Tuning an antibody against a DUF4143 domain-containing protein

A phenylalanine on a strand of the target, a DUF4143 domain-containing protein, meets all three heavy-chain loops of the antibody Fv studied here. Every structure and binding outcome below is a prediction, with no experimental measurement behind it.

Target sequence: MWDAPRIEDPAARFENMVAMELWRAVTNWNDLGYGQFTLHFIKNKEQQEVDFLIANRHKPVVVIEAKISETHASSPLKKFQKALNIPAVQLLDEDEGYRMFSNNDRSILVAPAYQWLSQLP

Starting design: VH: QVQLVQSGAEVKKPGASVKLSCKASGFTNNFFTFSWVRQAPGQGLEWMGEIVLVIGKANYAQKFQGRVTITADTSTSTAYMELSSLRSEDTAVYYCARVNNMYTIEEFLQRPYYFDSWGQGTLVTVSS VL: DIQMTQSPSSLSASVGDKVTITCHASQGIDKYLAWYQQKPGKAPKPLIYAASRLQSGVPSRFSGGGSGADYTLTISSLQPEDFATYYCQQAWDTPLTFGQGTKVEIK

Computed backbone of the complex, before any changes:
Amino acid sequence: MWDAPRIEDPAARFENMVAMELWRAVTNWNDLGYGQFTLHFIKNKEQQEVDFLIANRHKPVVVIEAKISETHASSPLKKFQKALNIPAVQLLDEDEGYRMFSNNDRSILVAPAYQWLSQLP
Amino acid sequence: QVQLVQSGAEVKKPGASVKLSCKASGFTNNFFTFSWVRQAPGQGLEWMGEIVLVIGKANYAQKFQGRVTITADTSTSTAYMELSSLRSEDTAVYYCARVNNMYTIEEFLQRPYYFDSWGQGTLVTVSS
Amino acid sequence: DIQMTQSPSSLSASVGDKVTITCHASQGIDKYLAWYQQKPGKAPKPLIYAASRLQSGVPSRFSGGGSGADYTLTISSLQPEDFATYYCQQAWDTPLTFGQGTKVEIK
């Protein structure tokens, strides 16, 4: 009589919540006719963690990483942003406010997940 | 490698329902999609719908909307498909198939979206 | 929905022949195309993805090509075990759709 988040790793529980919210957003954008959005799960060779990629008509649009509390932009996320040349967001399960980190010609937004996800169109 | 093992053949009368299962083994995560694809005798392949395992949400082909329900149980690595209000035209072999949705960036760029694993198929016969 | 049309519906060929099957999509699909082989009583087996990339374990006599809306599957030297029905499937958009199949008969 445990729900799945309480039985699993807290990081995995947070990632699942982010995945569900991103899937809901992508589905809503498609239903409203904004595009042909798809949600993808990207693994990193150096870590076991999973990042999220949203594409429109199969073209990458944004890469997102979910972290419990890491307030600095992760090295894997910086590599993904650089390789794809797209916006990147690191979502936290803490309310530490919004921060920006430089990554070459772009920036990575580090933000509280609930605030950032609630603002998606 | 993911292996998909389906439940056994079913014989049903018109108007009944059938629920088929597809058990996956060899996967290490919930980041893939199960699809159900059917094939009537002597006919081609027809996609019925899918479930994105980590999300637990299904999408259906319009033809089957209202008659098909696709679910999954992550704890047993099993996908299910239930088809209601059966007709003789529903006589077919029903396959489950997988699309892997977890890959590296380089793999994503190689367009990896295809059914890389198929179950053995389940014959459903609908007759009076 | 993207409609997929294969040609021919069936063909007969001898061992050693070169066989070409075509697949036409109702719109451009940017090489988001897969090919499957199905033998009687068996599940489909993936052969090719991304229009031209061979699935692991598939013999090199199979090749794929094309772009836009028009694609081909080629078997360079037909073998007895290649008797099967072949399906294309677009992976550009849902619902995922298949061609109607091409039956290849040997002899």

HC and LC mark the antibody's heavy and light chains, each numbered sequentially rather than by an antibody scheme. The phenylalanine is target Phe41. CDR-H3 runs beside its strand, making backbone hydrogen bonds to target Phe41 and Lys43. CDR-H2 covers target Trp23 on a helix, and the LC meets the target loops bearing Gln36 and His58. Each variant makes one swap in the running best, initially the starting design.

The first swap is HC M102W in CDR-H3, where the methionine lies against target Phe41, Lys43 and Val50. The calculation strongly disfavors it. No reliable bound arrangement emerges, so there are no new contacts to read, but a rigid indole is plausibly too large for the space the methionine fills. The starting design stays.

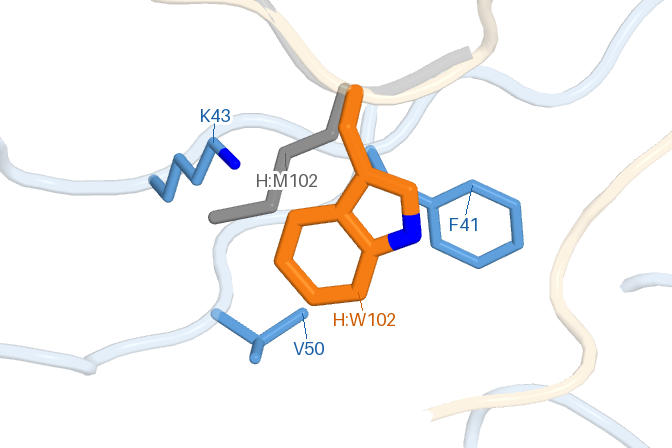
HC M102W is shown with the old side chain in gray, the new one in orange, and target Phe41, Lys43 and Val50 in blue. Here and below, any dashes link polar atoms that lie close in one sampled model; the description keeps to bonds found in a majority of the models.

In CDR-H2, HC K57Y replaces a lysine that rests on target Trp23. Predicted affinity is about the same, and the swap is not kept. The tyrosine also rests on Trp23, and HC Val52 now touches that ring too. The tryptophan seems to accept an aromatic partner about as readily as the hydrocarbon stretch of a lysine.

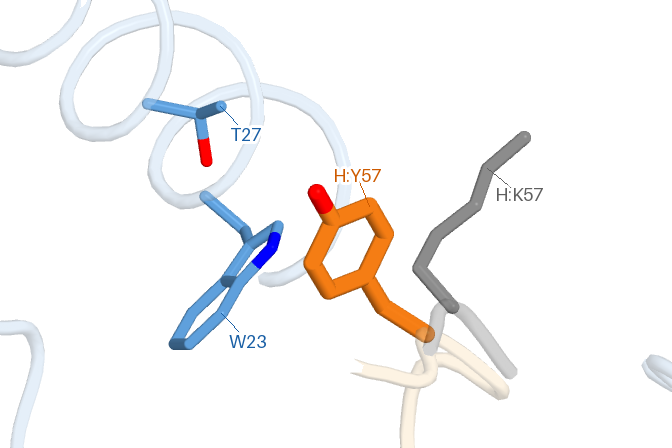
HC K57Y is shown with target Trp23 and Thr27.

HC F31Y adds a hydroxyl to the CDR-H1 ring that sits against target Phe41 and Val50. This variant is favored by the calculation and becomes the running best. The tyrosine has the same partners, so the contacts do not explain the gain. Perhaps the ring preserves the hydrophobic packing while the hydroxyl suits the more polar edge of the patch.

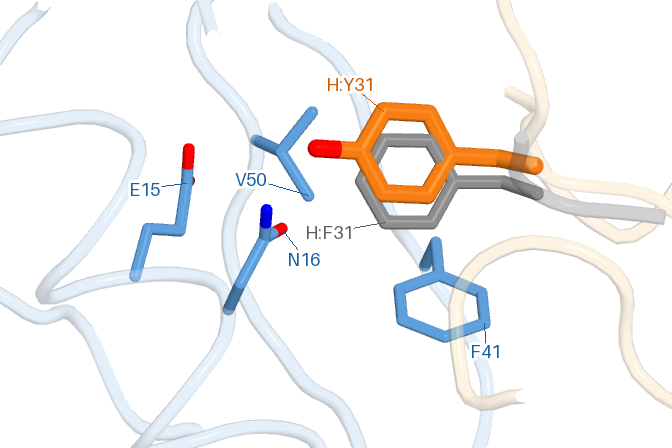
HC F31Y is shown with target Glu15, Asn16, Phe41 and Val50.

HC E106Y changes a CDR-H3 glutamate that only grazes target Lys45. The swap is expected to reduce affinity sharply and is dropped. The variant cannot be placed on the target with confidence. The acid may supply a longer-range attraction to the lysine, or the bulky ring may upset the loop's shape. Little direct contact does not mean that a position is free to change.

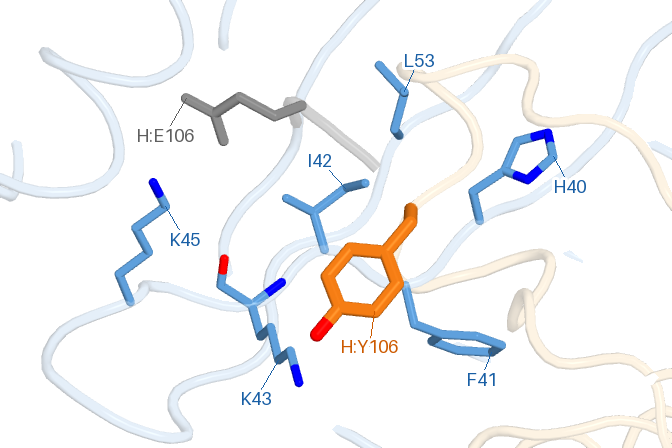
HC E106Y, laid onto the earlier design's pose, is shown with target His40, Phe41, Ile42, Lys43, Lys45 and Leu53.

Next door, HC I105L moves the branch point of a side chain nestled against Phe80 and Leu84 on a target helix. The calculation is essentially indifferent, so isoleucine stays. Leucine reaches the same residues, and HC Phe108 picks up target Ile42. This hydrophobic patch appears to take either isomer.

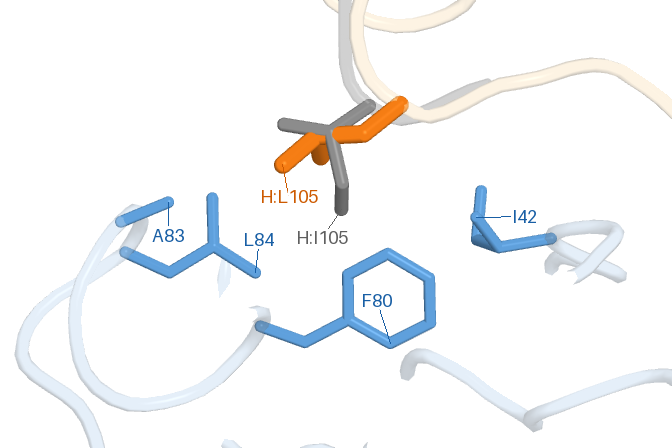
HC I105L is shown with target Ile42, Phe80, Ala83 and Leu84.

HC T104Y puts a ring in place of a small CDR-H3 threonine that leans on target Lys43. It is heavily disfavored by the calculation and set aside. The tyrosine still meets Lys43, but the antibody shifts. HC Tyr31 and HC Met102 leave target Val50, with Tyr31 gaining target Ala19 and Phe52, and HC Val54 trades target Phe41 for Met20. Making room for the ring probably pulls the loops off their original seat, and the new contacts do not compensate.

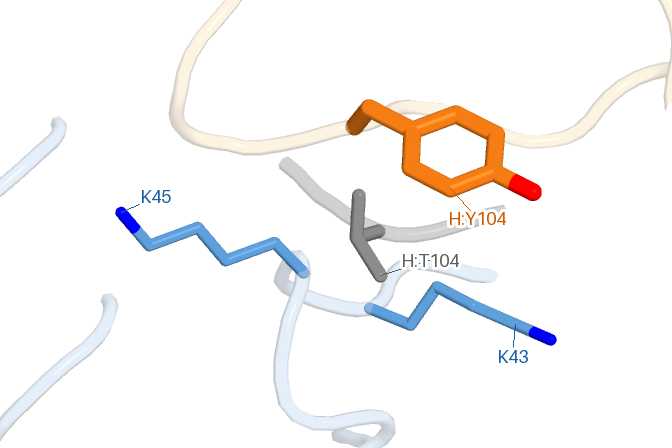
HC T104Y is shown with target Lys43 and Lys45.

In CDR-L1, LC Y32Q replaces a tyrosine lying against target His58. A large reduction in affinity is expected, and the tyrosine is retained. The glutamine finds no lasting partner. Backbone hydrogen bonds vanish between LC Trp92 and target Gln36 and between HC Asn101 and target Phe41, and HC Tyr103 stops packing against target His40. Fresh contacts from HC Val54 to target Asn16 and from HC Phe108 to target Ile42 do not make up for this. The ring on His58 likely braces the wider interface in a way a flexible amide cannot.

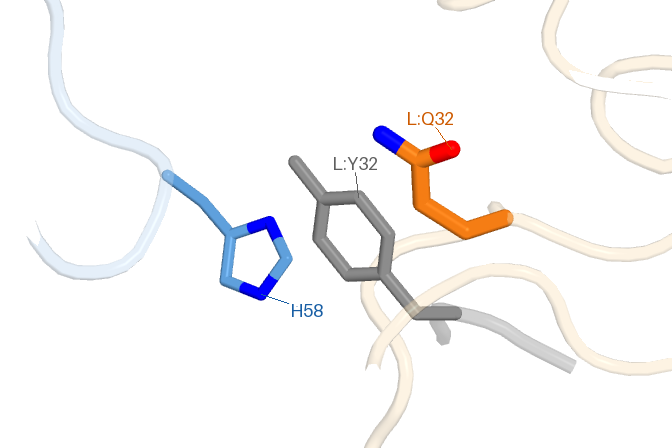
LC Y32Q is shown with target His58.

HC M102L returns to the methionine among target Phe41, Lys43 and Val50. This swap is expected to enhance affinity, and it joins HC F31Y in the running best. Leucine keeps the same partners. It is close to methionine in size but has fewer rotatable bonds, so it may fill the space while giving up less freedom on binding. Set beside the tryptophan result, this suggests a hydrophobic site with limited room.

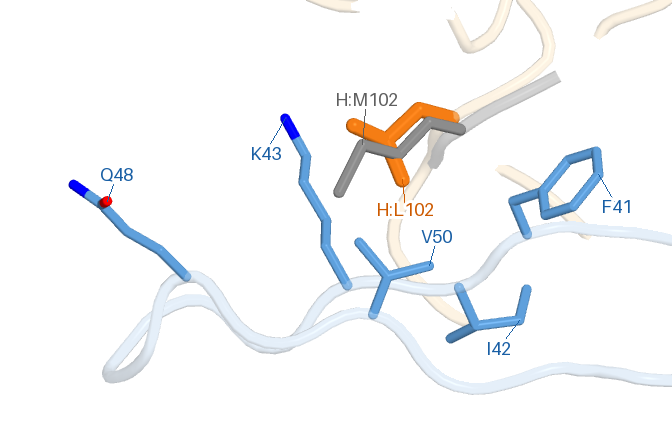
HC M102L is shown with target Phe41, Ile42, Lys43, Gln48 and Val50.

HC K57M takes the charge off the CDR-H2 side chain resting on target Trp23. Expected affinity hardly moves, and the lysine remains. Methionine touches both Trp23 and target Arg24. With lysine, tyrosine and methionine faring alike, this position probably just offers some nonpolar surface to the tryptophan, and its charge seems to matter little.

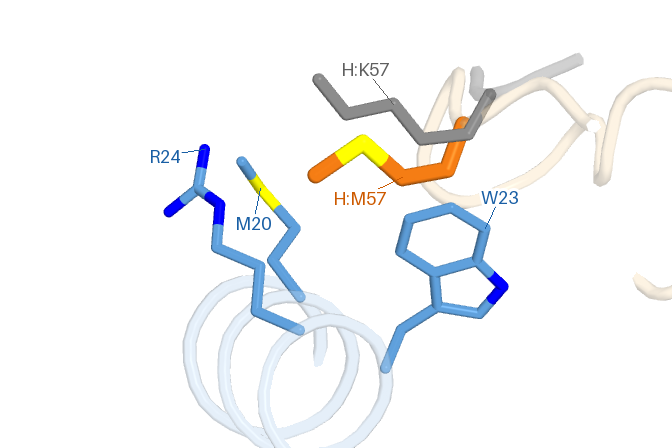
HC K57M is shown with target Met20, Trp23 and Arg24.

In CDR-L3, LC A91Y enlarges an alanine that only brushes target His58. The calculation favors the variant, which becomes the running best. The tyrosine also makes only glancing contact with His58, while HC Tyr103 loses its hydrogen bond to target His40 and its contact with target Ile42. These changes do not account for the gain. One possibility is that the ring fills space within the antibody and supports the neighboring loops.

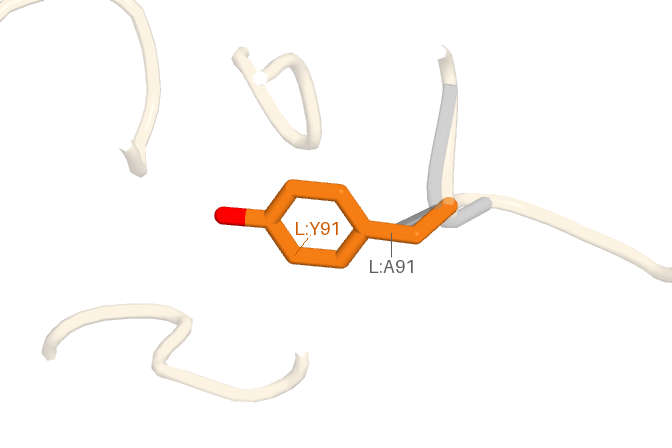
LC A91Y is shown with no target residue close enough to be drawn.

HC E107Q turns an acid into an amide at a CDR-H3 position just within reach of target Lys43. It is expected to reduce affinity greatly and is not carried forward. No dependable pose is found. Because the two side chains are almost the same shape, the lost charge is the likeliest cause, whether it attracts the target's lysine or helps hold the loop's own conformation.

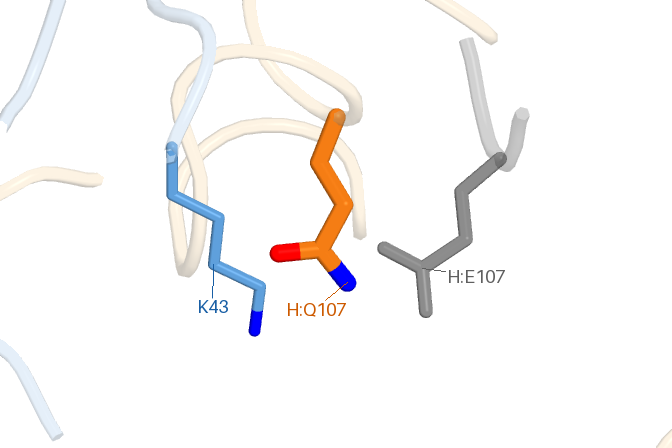
HC E107Q, laid onto the earlier design's pose, is shown with target Lys43.

HC F108R replaces the CDR-H3 ring seated among target His40, Ile42, Leu53 and Pro60. The variant is strongly disfavored by the calculation, so phenylalanine stays. The antibody adopts a different pose, in which the arginine merely skims target Ala83. Burying a charge in that largely nonpolar hollow would be costly, which probably explains why the original arrangement is abandoned.

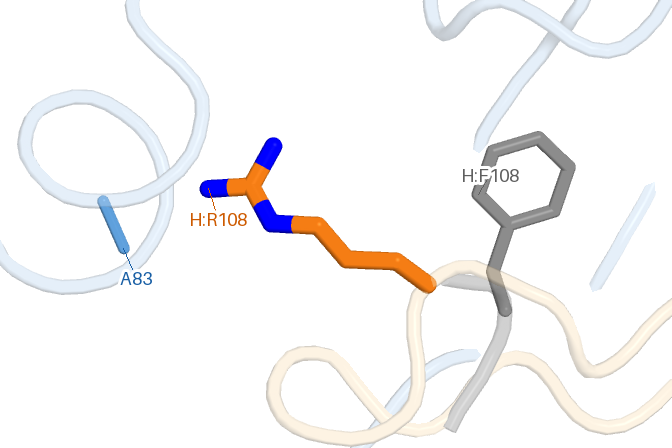
HC F108R is shown with target Ala83, with the old binder laid onto the new pose.

Farther along CDR-H3, HC Y113K removes a tyrosine that, in the running best, touches target His40 and hydrogen-bonds to it. The calculation has no real preference, and the swap is not adopted. Lysine makes no persistent target contact, and HC Phe108 loses target Ile42. However, HC Tyr103 regains its packing and hydrogen bond with His40, and HC Asn101 recovers its backbone bond to target Phe41. The two tyrosines seem able to stand in for each other at the histidine.

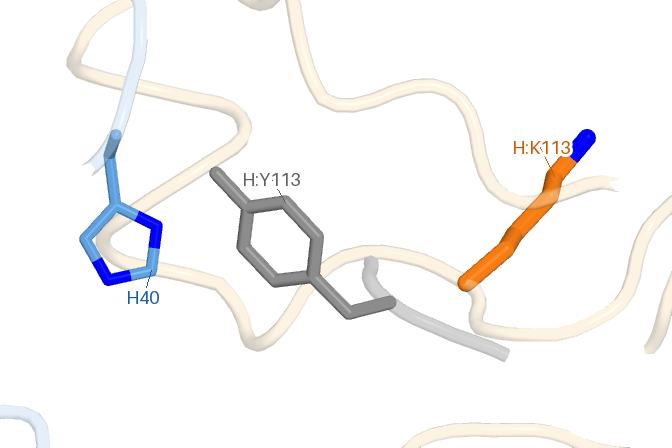
HC Y113K is shown with target His40.

LC W92Y shrinks a CDR-L3 ring that lies against target Arg57 and His58, at a position whose backbone hydrogen-bonds to target Gln36 and His58. Affinity is expected to stay roughly level, and tryptophan is kept. Tyrosine preserves the backbone bonds and the packing on His58 but no longer reaches Arg57, which suggests that the arginine contact adds little.

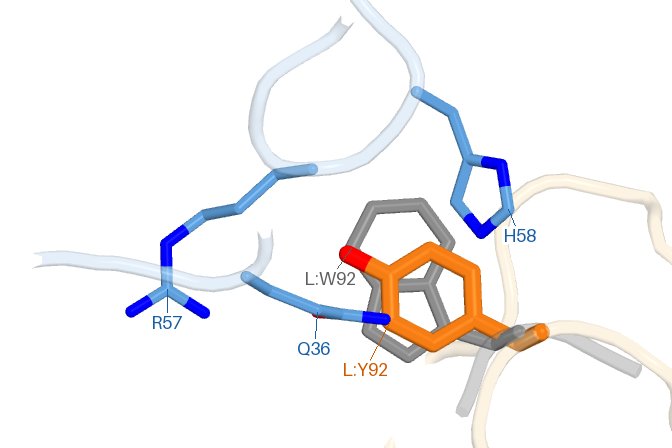
LC W92Y is shown with target Gln36, Arg57 and His58.

The best design overall carries HC F31Y, HC M102L and LC A91Y. The calculation strongly favors it over the starting design and models its interface with confidence.

Final design: VH: QVQLVQSGAEVKKPGASVKLSCKASGFTNNYFTFSWVRQAPGQGLEWMGEIVLVIGKANYAQKFQGRVTITADTSTSTAYMELSSLRSEDTAVYYCARVNNLYTIEEFLQRPYYFDSWGQGTLVTVSS VL: DIQMTQSPSSLSASVGDKVTITCHASQGIDKYLAWYQQKPGKAPKPLIYAASRLQSGVPSRFSGGGSGADYTLTISSLQPEDFATYYCQQYWDTPLTFGQGTKVEIK

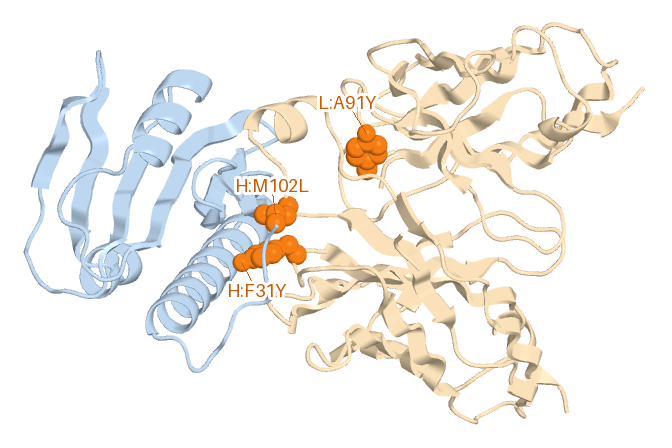
The whole final complex is shown with the target in pale blue, the antibody in pale orange, and the side chains changed by HC F31Y, HC M102L and LC A91Y as orange spheres.

For this target, the predictions favor a CDR-H3 that pairs backbone to backbone with target Phe41 and Lys43, here through HC Tyr103, with well-fitted hydrophobic side chains around it. Over target Phe41 and Val50, they prefer leucine at HC 102 and tyrosine at HC 31. Target Phe80 and Leu84 take either isoleucine or leucine at HC 105, and the hollow formed by target His40, Ile42, Leu53 and Pro60 suits phenylalanine at HC 108. Around target His58 they favor rings: tyrosine at LC 32, tryptophan or tyrosine at LC 92 with its backbone bonds intact, and tyrosine at LC 91, whose benefit may be indirect. There is latitude at HC 57, beside target Trp23, and at HC 113, where HC Tyr103 appears able to take over.

The predictions argue against a bulky ring at HC 102 or HC 104, a charged arginine in place of HC Phe108, and a flexible polar side chain in place of LC Tyr32. They also favor keeping the glutamates at HC 106 and HC 107, near target Lys45 and Lys43, however slight their direct contacts look.